Scientist: The target is phosphoenolpyruvate guanylyltransferase from a Chloroflexota bacterium.

Target sequence: MDPLIAIVPVKPLAESKSRLAGVLAENERVALTRKLLERTLLKLARARGITRVMVISRDEKVLKIARKFGAWSILETHAHLNDALDQARRVCVANGARALLIVPADLPKLRVRDIENIIALGEPAPRVVIAPAARDGGTNALLLNPTHDFIFQFGDNSFSAHMAQVSGSRYQVATYESDNVTFDLDVPEDLLTAKIINHQSEIKNQKSKIKNHSIT

Starting minibinder: MTLAELMEKLSKEDQKFLKSLYKKYLKAKKKAGKDNEEAAAVQEALYELAMAIYEDSLEDDDDDDD

Co-folded model of the target and the binder:
């Protein structure tokens, strides 16, 4: 799947973690979000098998951070995540991308090993690797090998939507279930209403059997 | 492990980064009592971020050994 380009879609820093506004000041929410983005970019840069990292956002401060960390930056022309991902894909394909890895910036527990395991599951082509989110059946990572003929359906219940799409296609599907990838921090509603996965022993046992060494 | 115990396991640099969030959490907890949803959300976010940073330091040691 060489070239493989990782795409990191990022909301404006001031819009992230908005449900914490009653307790955290805007500058503190921005600092938290920036820290998460920087951690994600460093892990993607260390992972073997990624040719390039691309950040897409409508926030110029995010794009400046991306360039500081050696990533490509794209100013998104749409406010909707799936449209932004389509824009990013077109740029990546125009620059020779064979495969894509979609990773959000709000996975605080993401490890280099998780990224490399997802990449390994992406062979042989044609392959889609889907990592579920803990909340409401979302998607916290998506690998496309090759990247053509796939419709991005991120949002609530996107794991099932992506799985259903792949079942009707020429792609083979693999899933990557890991405590380190199922947990995201970007949505305060997830913290208040979603299950807290990092402390559930059942999920850790199941995920340690997939590909990773036990973590905890 | 309590949040306070977890914070003590982090590097000084990481503790400094999280320090203002931790102080805000303590104030929110003291002011709001047990049922404040915003204070609870901050506590969970801070705990999970602190835990993720701590676990990263363990993985970096493993990677360096290889």
């Amino acid at each position: 799947m060489d070239p493989l380009i990782a795409i990191v879609p990022v909301k404006p820093l001031a819009e992230s973690k908005s449900r914490l506004a009653g307790v955290l000041a805007e500058n503190e929410r921005v600092a938290l979000t920036r820290k998460l983005l920087e951690r994600t970019l460093l892990k993607l840069a260390r992972a073997r098998g990624i040719t390039r990292v691309m950040v897409i956002s409508r926030d110029e401060k995010v794009l400046k951070i991306a360039r500081k960390f050696g990533a490509w930056s794209i100013l998104e022309t749409h406010a909707h995540l799936n449209d932004a991902l389509d824009q990013a894909r077109r740029v990546c394909v125009a620059n020779g991308a064979r495969a894509l890895l979609i990773v959000p910036a709000d996975l605080p527990k993401l490890r280099v090993r998780d990224i490399e395991n997802i990449i390994a599951l992406g062979e042989p082509a044609p392959r889609v690797v889907i990592a579920p989110a803990a909340r409401d059946g979302g998607t916290n990572a998506l690998l496309l090998n090759p990247t053509h003929d796939f419709i991005f359906q991120f949002g609530d219940n996107s794991f099932s939507a992506h799985m259903a799409q792949v079942s009707g296609s020429r792609y083979q599907v693999a899933t990557y279930e890991s405590d380190n990838v199922t947990f995201d921090l970007d949505v305060p509603e997830d913290l208040l209403t979603a299950k807290i996965i990092n402390h559930q022993s059942e999920i850790k046992n199941q995920k340690s059997k997939i590909k990773n060494h036990s973590i905890t | 492990m309590t949040l306070a115990e977890l914070m003590e396991k982090l590097s000084k640099e990481d503790q400094k980064f999280l320090k203002s969030l931790y102080k805000k959490y303590l104030k929110a907890k003291k002011k709001a009592g047990k049922d404040n949803e915003e204070a609870a959300a901050v506590q969970e976010a801070l705990y999970e971020l602190a835990m993720a940073i701590y676990e990263d330091s363990l993985e970096d040691d493993d990677d360096d050994d290889d």

Colleague: All structures and binding effects here are model predictions, so experiments might show something different.

Scientist: Does Glu38Gly in the binder improve complementarity with the target?

Colleague: Yes, predicted binding improves. Glu38, in helix 3, rests against target Val23, which glycine only grazes. The binder shifts, bringing its Leu21 against target Glu28, Ala28 against target Val23, and Val42 against target Leu24. Removing a charged side chain may let it settle closer to this nonpolar loop. This becomes the working design.

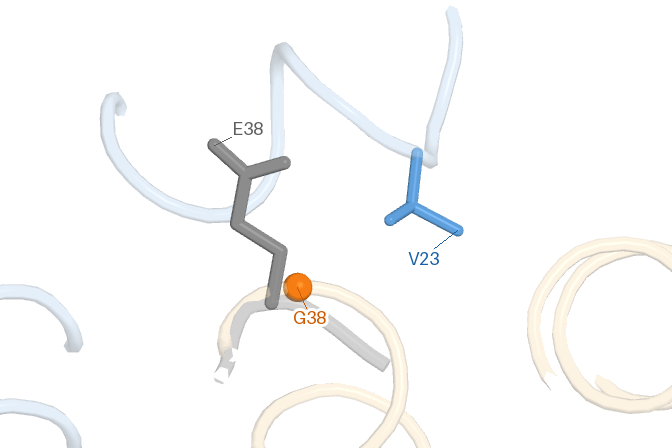
Glu38Gly near target Val23, with the old side chain gray, the new residue orange and target residues blue. The close-ups each come from a single predicted structure, whose polar contacts are dashed; the text counts only contacts that most of the models share.

Scientist: Is Ala41Glu an improvement or a regression?

Colleague: A large predicted regression. Ala41, in helix 3, lightly touches target Leu20. With glutamate there is no reliable binding pose, so contacts cannot explain the loss. The larger, charged side chain may not fit in this version of the binder. We keep alanine.

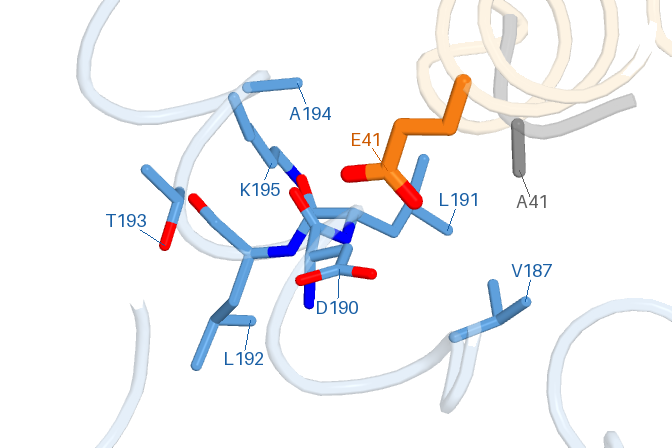
Ala41Glu overlaid on the earlier pose, near target Asp190, Leu191 and Leu192.

Scientist: What consequence does Ala41Glu/Glu48Gln have?

Colleague: Predicted binding becomes much weaker, again without a trustworthy pose. Glu48, also in helix 3, forms a salt bridge with target Lys109 and lies against target Phe183. Glutamine removes that charge, but since Ala41Glu alone is already so damaging here, we learn little about it. Neither mutation is kept.

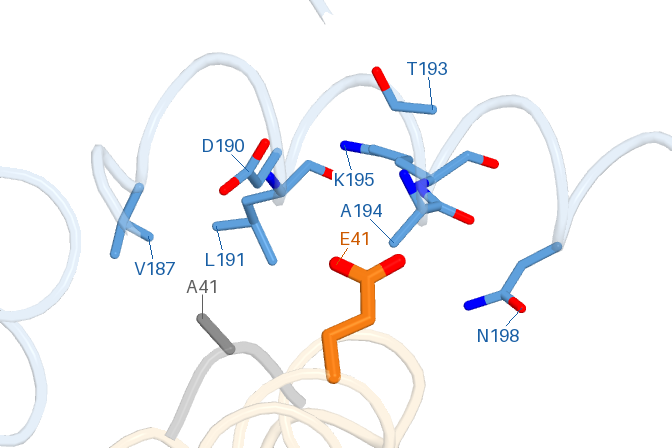
Ala41Glu overlaid on the earlier pose, near target Asp190, Leu191 and Lys195.

Scientist: Does Gln43Tyr/Glu48Gln make a better fit?

Colleague: Yes, predicted binding improves greatly. In helix 3, Gln43 has no lasting contact, and tyrosine just brushes target Gln200. Gln48 stays against target Phe183 without the salt bridge to Lys109. The pose moves, and binder Leu21 leaves target Leu24. These contacts don't account for the gain, and neither mutation can take sole credit. Both enter the working design.

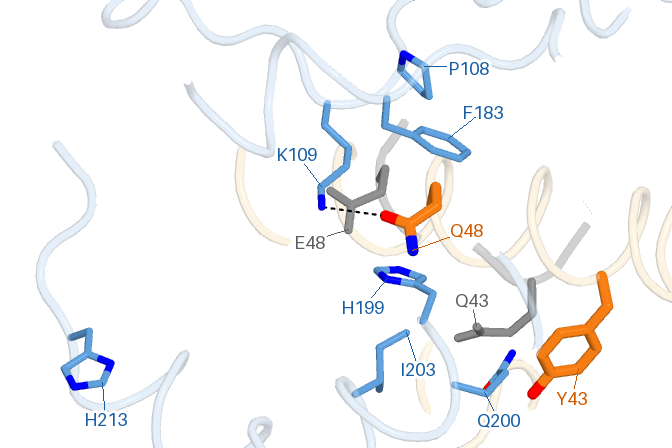
Gln43Tyr/Glu48Gln with target Lys109, Phe183 and Gln200.

Scientist: How does Glu44Phe compare with that?

Colleague: It is a large predicted regression. Glu44, in helix 3, leans on target Ile196. Phenylalanine might seem a natural partner for isoleucine, yet it finds no stable contact and the binder adopts a different pose. The rigid ring may be too bulky, and we leave it out.

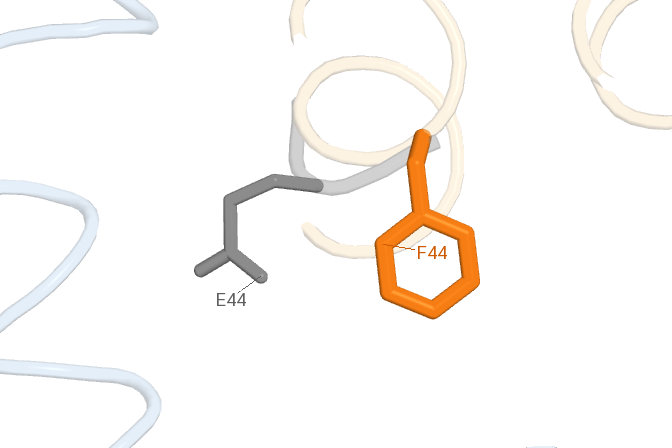
Glu44Phe, with the old binder overlaid on the new pose and no target residue close enough to show.

Scientist: What does Phe17Tyr/Glu59Ile do to binding?

Colleague: It becomes much weaker in the prediction, with no dependable pose. Phe17, in helix 2, sits against target Ala31 and Lys35, while Glu59, in helix 3, grazes target Arg111. Burying a hydroxyl could be costly, as could losing an acid near arginine, but the effects can't be separated. Both are dropped.

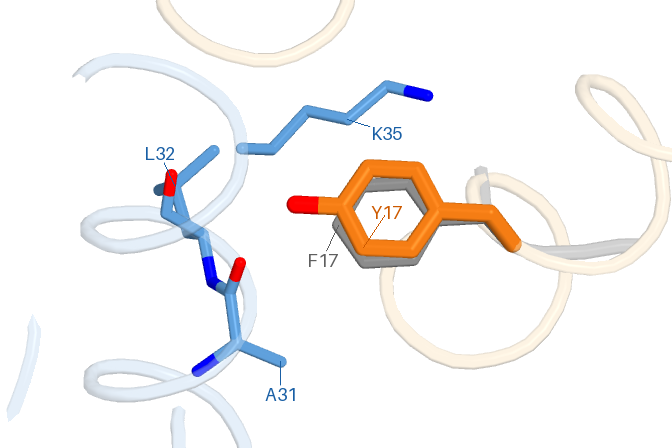
Phe17Tyr overlaid on the earlier pose, beside target Ala31, Leu32 and Lys35.

Scientist: Does Ala52Tyr improve complementarity?

Colleague: No, predicted binding worsens sharply, and no convincing pose emerges. Ala52, in helix 3, lightly touches target Arg39, Pro108 and Lys109. The helix probably passes too close to them to leave room for a ring. Alanine stays.

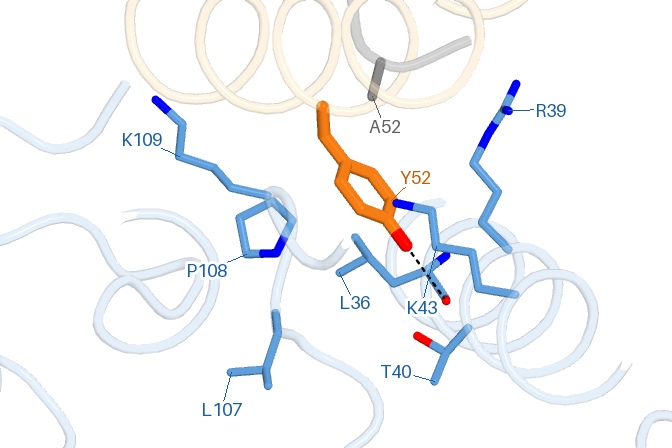
Ala52Tyr among target Arg39, Pro108 and Lys109.

Scientist: Is Met1Tyr/Lys24Tyr/Ala28Met a step forward or back?

Colleague: A long step back in predicted binding, with no reliable pose. Met1, at the binder's tip, makes no steady contact. In helix 2, Lys24 lies against target Leu24 and pairs with target Glu28, while Ala28 meets target Val23. Losing the charge pair or crowding that loop could each be responsible. None is carried forward.

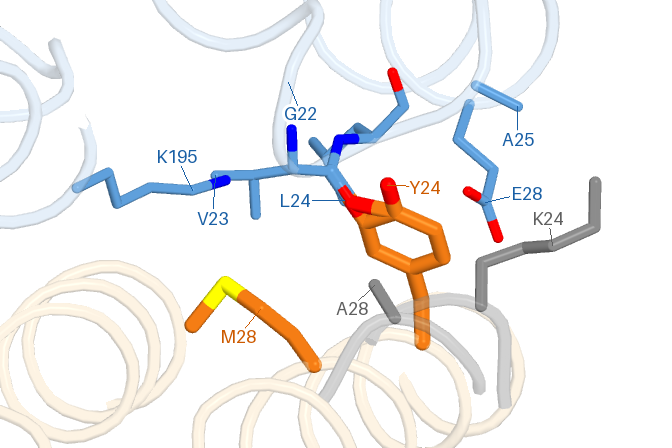
Lys24Tyr/Ala28Met beside target Val23, Leu24 and Glu28.

Scientist: What follows from Ala40Val/Glu44Ala?

Colleague: Predicted binding becomes stronger. Both sit in helix 3. Ala40 has no stable partner, but valine reaches target Ile196, which Glu44 previously touched, and Ala44 meets target Leu192. The pose shifts, and binder Asp63 gains a salt bridge to target Arg113. Compact nonpolar side chains seem to suit this hydrophobic patch, which fits the poor result with phenylalanine at 44. The pair joins the working design.

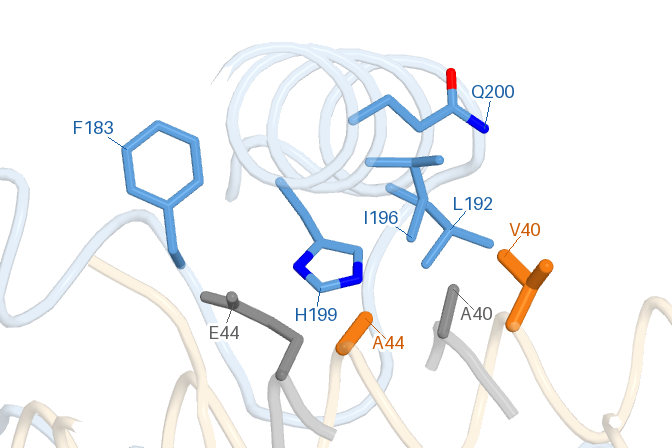
Ala40Val/Glu44Ala near target Phe183, Leu192 and Ile196.

Scientist: Does Ala32Tyr/Ala52Gly fit the target better?

Colleague: No, predicted binding worsens. Binder position 32, in helix 2, makes no lasting contact with either side chain. Ala52 now rests on target Pro108 and Lys109, and glycine loses those contacts as the binder takes a different pose. Either mutation could cause the move, and the working design stands.

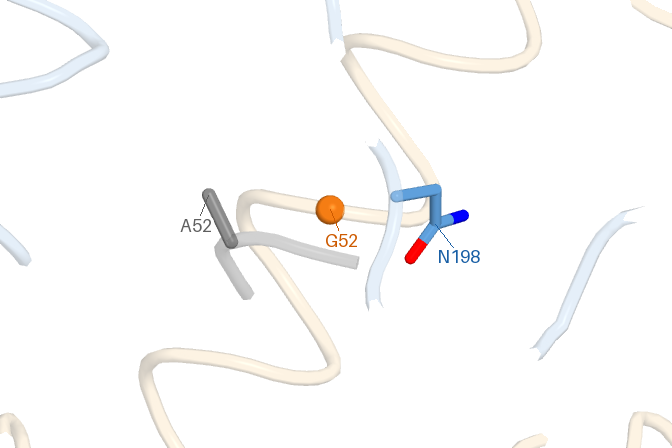
Ala52Gly near target Asn198, with the old binder overlaid on the new pose.

Scientist: Is Ala41Glu/Ala45Ile/Ala52Gly an improvement or a regression?

Colleague: A predicted improvement. Ala41 only skims target Arg19, Leu20 and Leu192, whereas Glu41 forms salt bridges with target Arg19 and Arg135 and lies against Leu20. Position 45, a turn along helix 3, trades target Leu185 for Leu32. Gly52 just grazes target Arg39, Pro108 and Lys109. As the pose shifts, binder Gln48 settles on target Pro108 and Lys109, and Leu49 on target Arg39, though Asp63 loses its salt bridge.

Scientist: How does that square with the earlier Glu41 and Gly52 variants?

Colleague: Their surroundings differ. Ile45 and the intervening mutations may seat the helix so that glutamate can reach the arginines, with glycine allowing a close approach. No variant isolates the cause, and all three go into the working design.

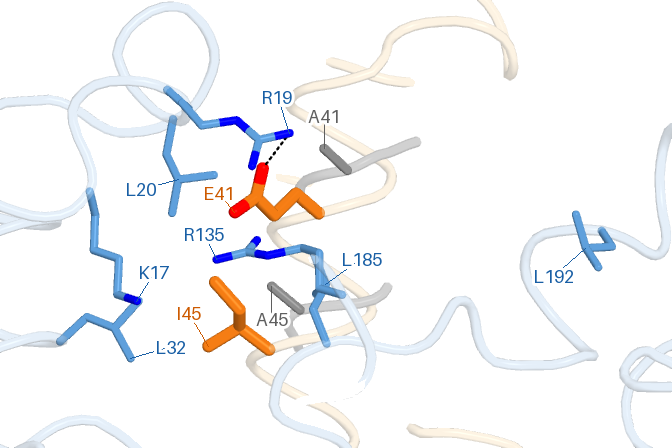
Ala41Glu/Ala45Ile with target Arg19, Leu20, Leu32 and Arg135.

Scientist: What effect does Glu37Ala have?

Colleague: Essentially none on predicted binding. Neither residue at this helix 3 position holds a target contact, so the charge appears dispensable. Binder Gln48 picks up target Phe183 without a clear benefit. We keep Glu37.

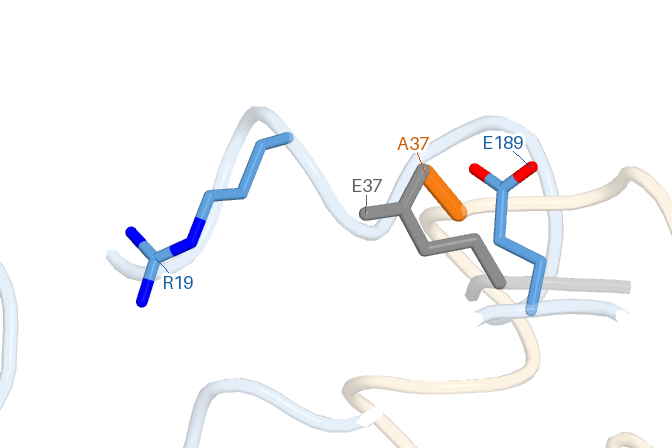
Glu37Ala near target Arg19 and Glu189.

Scientist: Does Met1Ile/Lys24His/Tyr43Asn improve the interface?

Colleague: No, predicted binding worsens. Binder positions 1 and 43 have no steady contact before or after. His24 hydrogen bonds to target Glu28, but loses lysine's salt bridge and its contact with target Leu24. The pose shifts, and binder Glu41 gains packing against target Arg19. Mostly neutral histidine may be a poorer partner for glutamate, though losing Tyr43 could also matter. The variant is set aside.

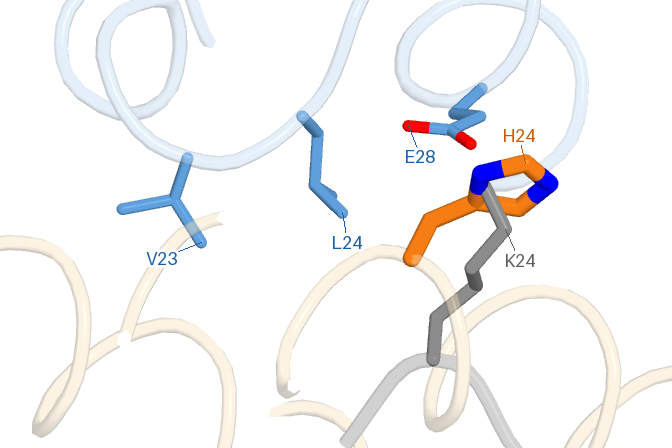
Lys24His beside target Val23, Leu24 and Glu28.

Scientist: Is Glu37Arg/Ile53Met better or worse than the working design?

Colleague: Neither; it is predicted to perform on par. Binder position 37 still has no stable partner. In helix 3, Ile53 grazes target Arg39, while the longer methionine reaches target Lys35. The pose moves and binder Asp14 loses its salt bridge to that lysine, so gain and loss may cancel. Neither mutation is adopted.

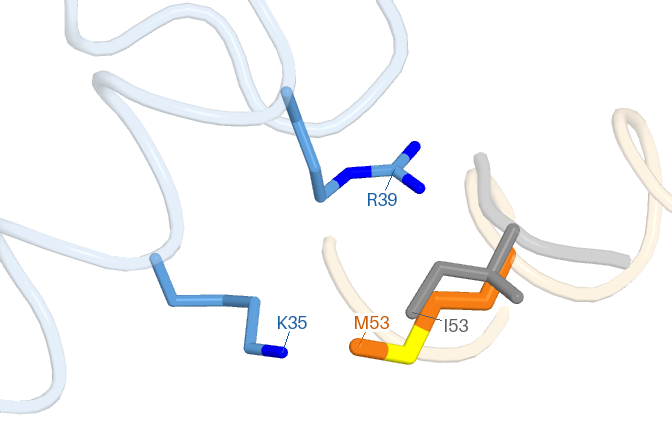
Ile53Met with target Lys35 and Arg39.

Scientist: What consequence does Tyr43Gln/Glu55Lys have?

Colleague: Predicted binding becomes weaker. Gln43 brushes target Pro188, and binder Gln48 gains target Leu185. However, Glu55 in helix 3 hydrogen bonds to target Asn180, which lysine scarcely reaches. A positive charge may also be unwelcome near target Lys109 and Arg111. Since this variant also removes Tyr43, the cause remains uncertain. We retain the working design.

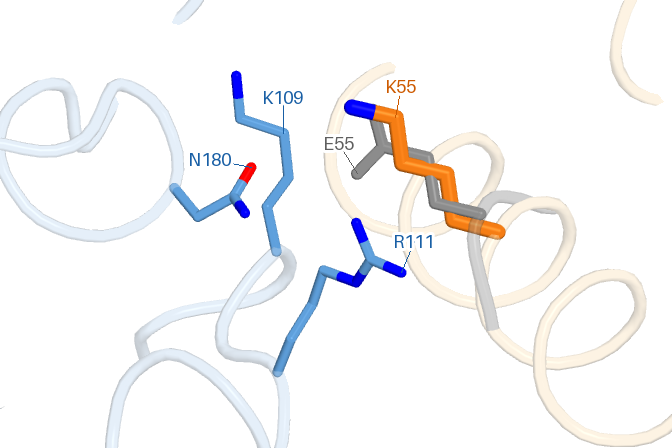
Glu55Lys near target Lys109, Arg111 and Asn180.

Scientist: Does Lys34Glu/Val42Leu/Gln48Glu improve complementarity?

Colleague: No, predicted binding is about unchanged. Binder position 34, in a loop, makes no lasting contact either way. Leu42 keeps valine's contacts with target Leu20 and Leu24 but loses Val23. Glu48 rests on target Pro108 and Lys109 as glutamine does, without a salt bridge. A shift brings binder Leu21 against target Leu24 and Glu41 against target Arg19, for no net benefit. These mutations are left out.

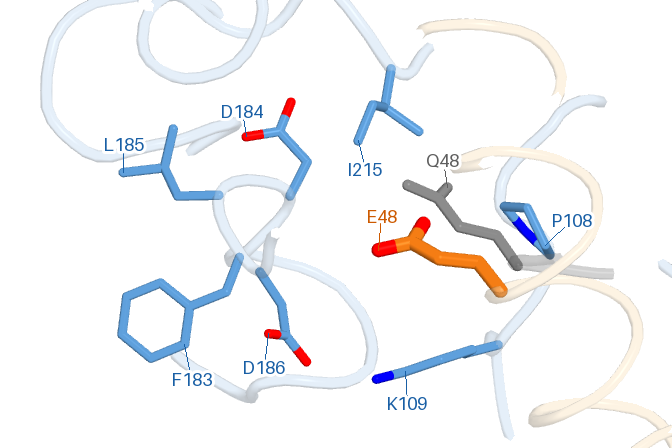
Gln48Glu near target Pro108, Lys109 and Phe183.

Scientist: Which design comes out best overall?

Colleague: The one carrying Glu38Gly/Ala40Val/Ala41Glu/Gln43Tyr/Glu44Ala/Ala45Ile/Glu48Gln/Ala52Gly. It is predicted to bind far better than the start, with a confidently modelled interface.

Final sequence: MTLAELMEKLSKEDQKFLKSLYKKYLKAKKKAGKDNEGAVEVYAILYQLAMGIYEDSLEDDDDDDD

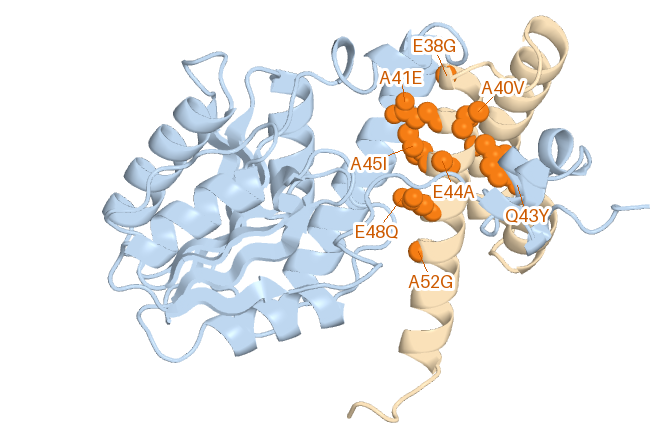
The final complex, with the target pale blue, the binder pale orange and side chains that differ from the start as orange spheres.

Scientist: So what does this target want from a binder?

Colleague: The predictions favor nonpolar packing flanked by matched charges. On helix 3, Val42 covers target Leu20, Val23 and Leu24, Ile45 meets target Leu32, and Val40 meets target Leu191. Further along, Tyr47 rests on target Pro188, while Gln48, Leu49 and Met51 lie across target Pro108, Lys109 and Arg39. On helix 2, Phe17, Leu21 and Ala28 pack along the target stretch from Val23 to Lys35.

The target's basic residues are met by binder acids: Asp14 for Lys35, Asp56 for Arg39 and Lys43, Glu59 for Arg113, and Asp60 for Arg46. Binder Glu41 pairs with target Arg19 and Arg135, but is favored only with suitable accompanying mutations. Binder Lys24 complements target Glu28, and Glu55 hydrogen bonds to target Asn180.

The predictions also favor small residues at binder positions 38, 44 and 52, and keeping Tyr43, although its contacts don't show why. They argue against aromatic rings at 44 and 52 and, less certainly because other mutations came along, against replacing Phe17, Lys24, Glu55 or Glu59.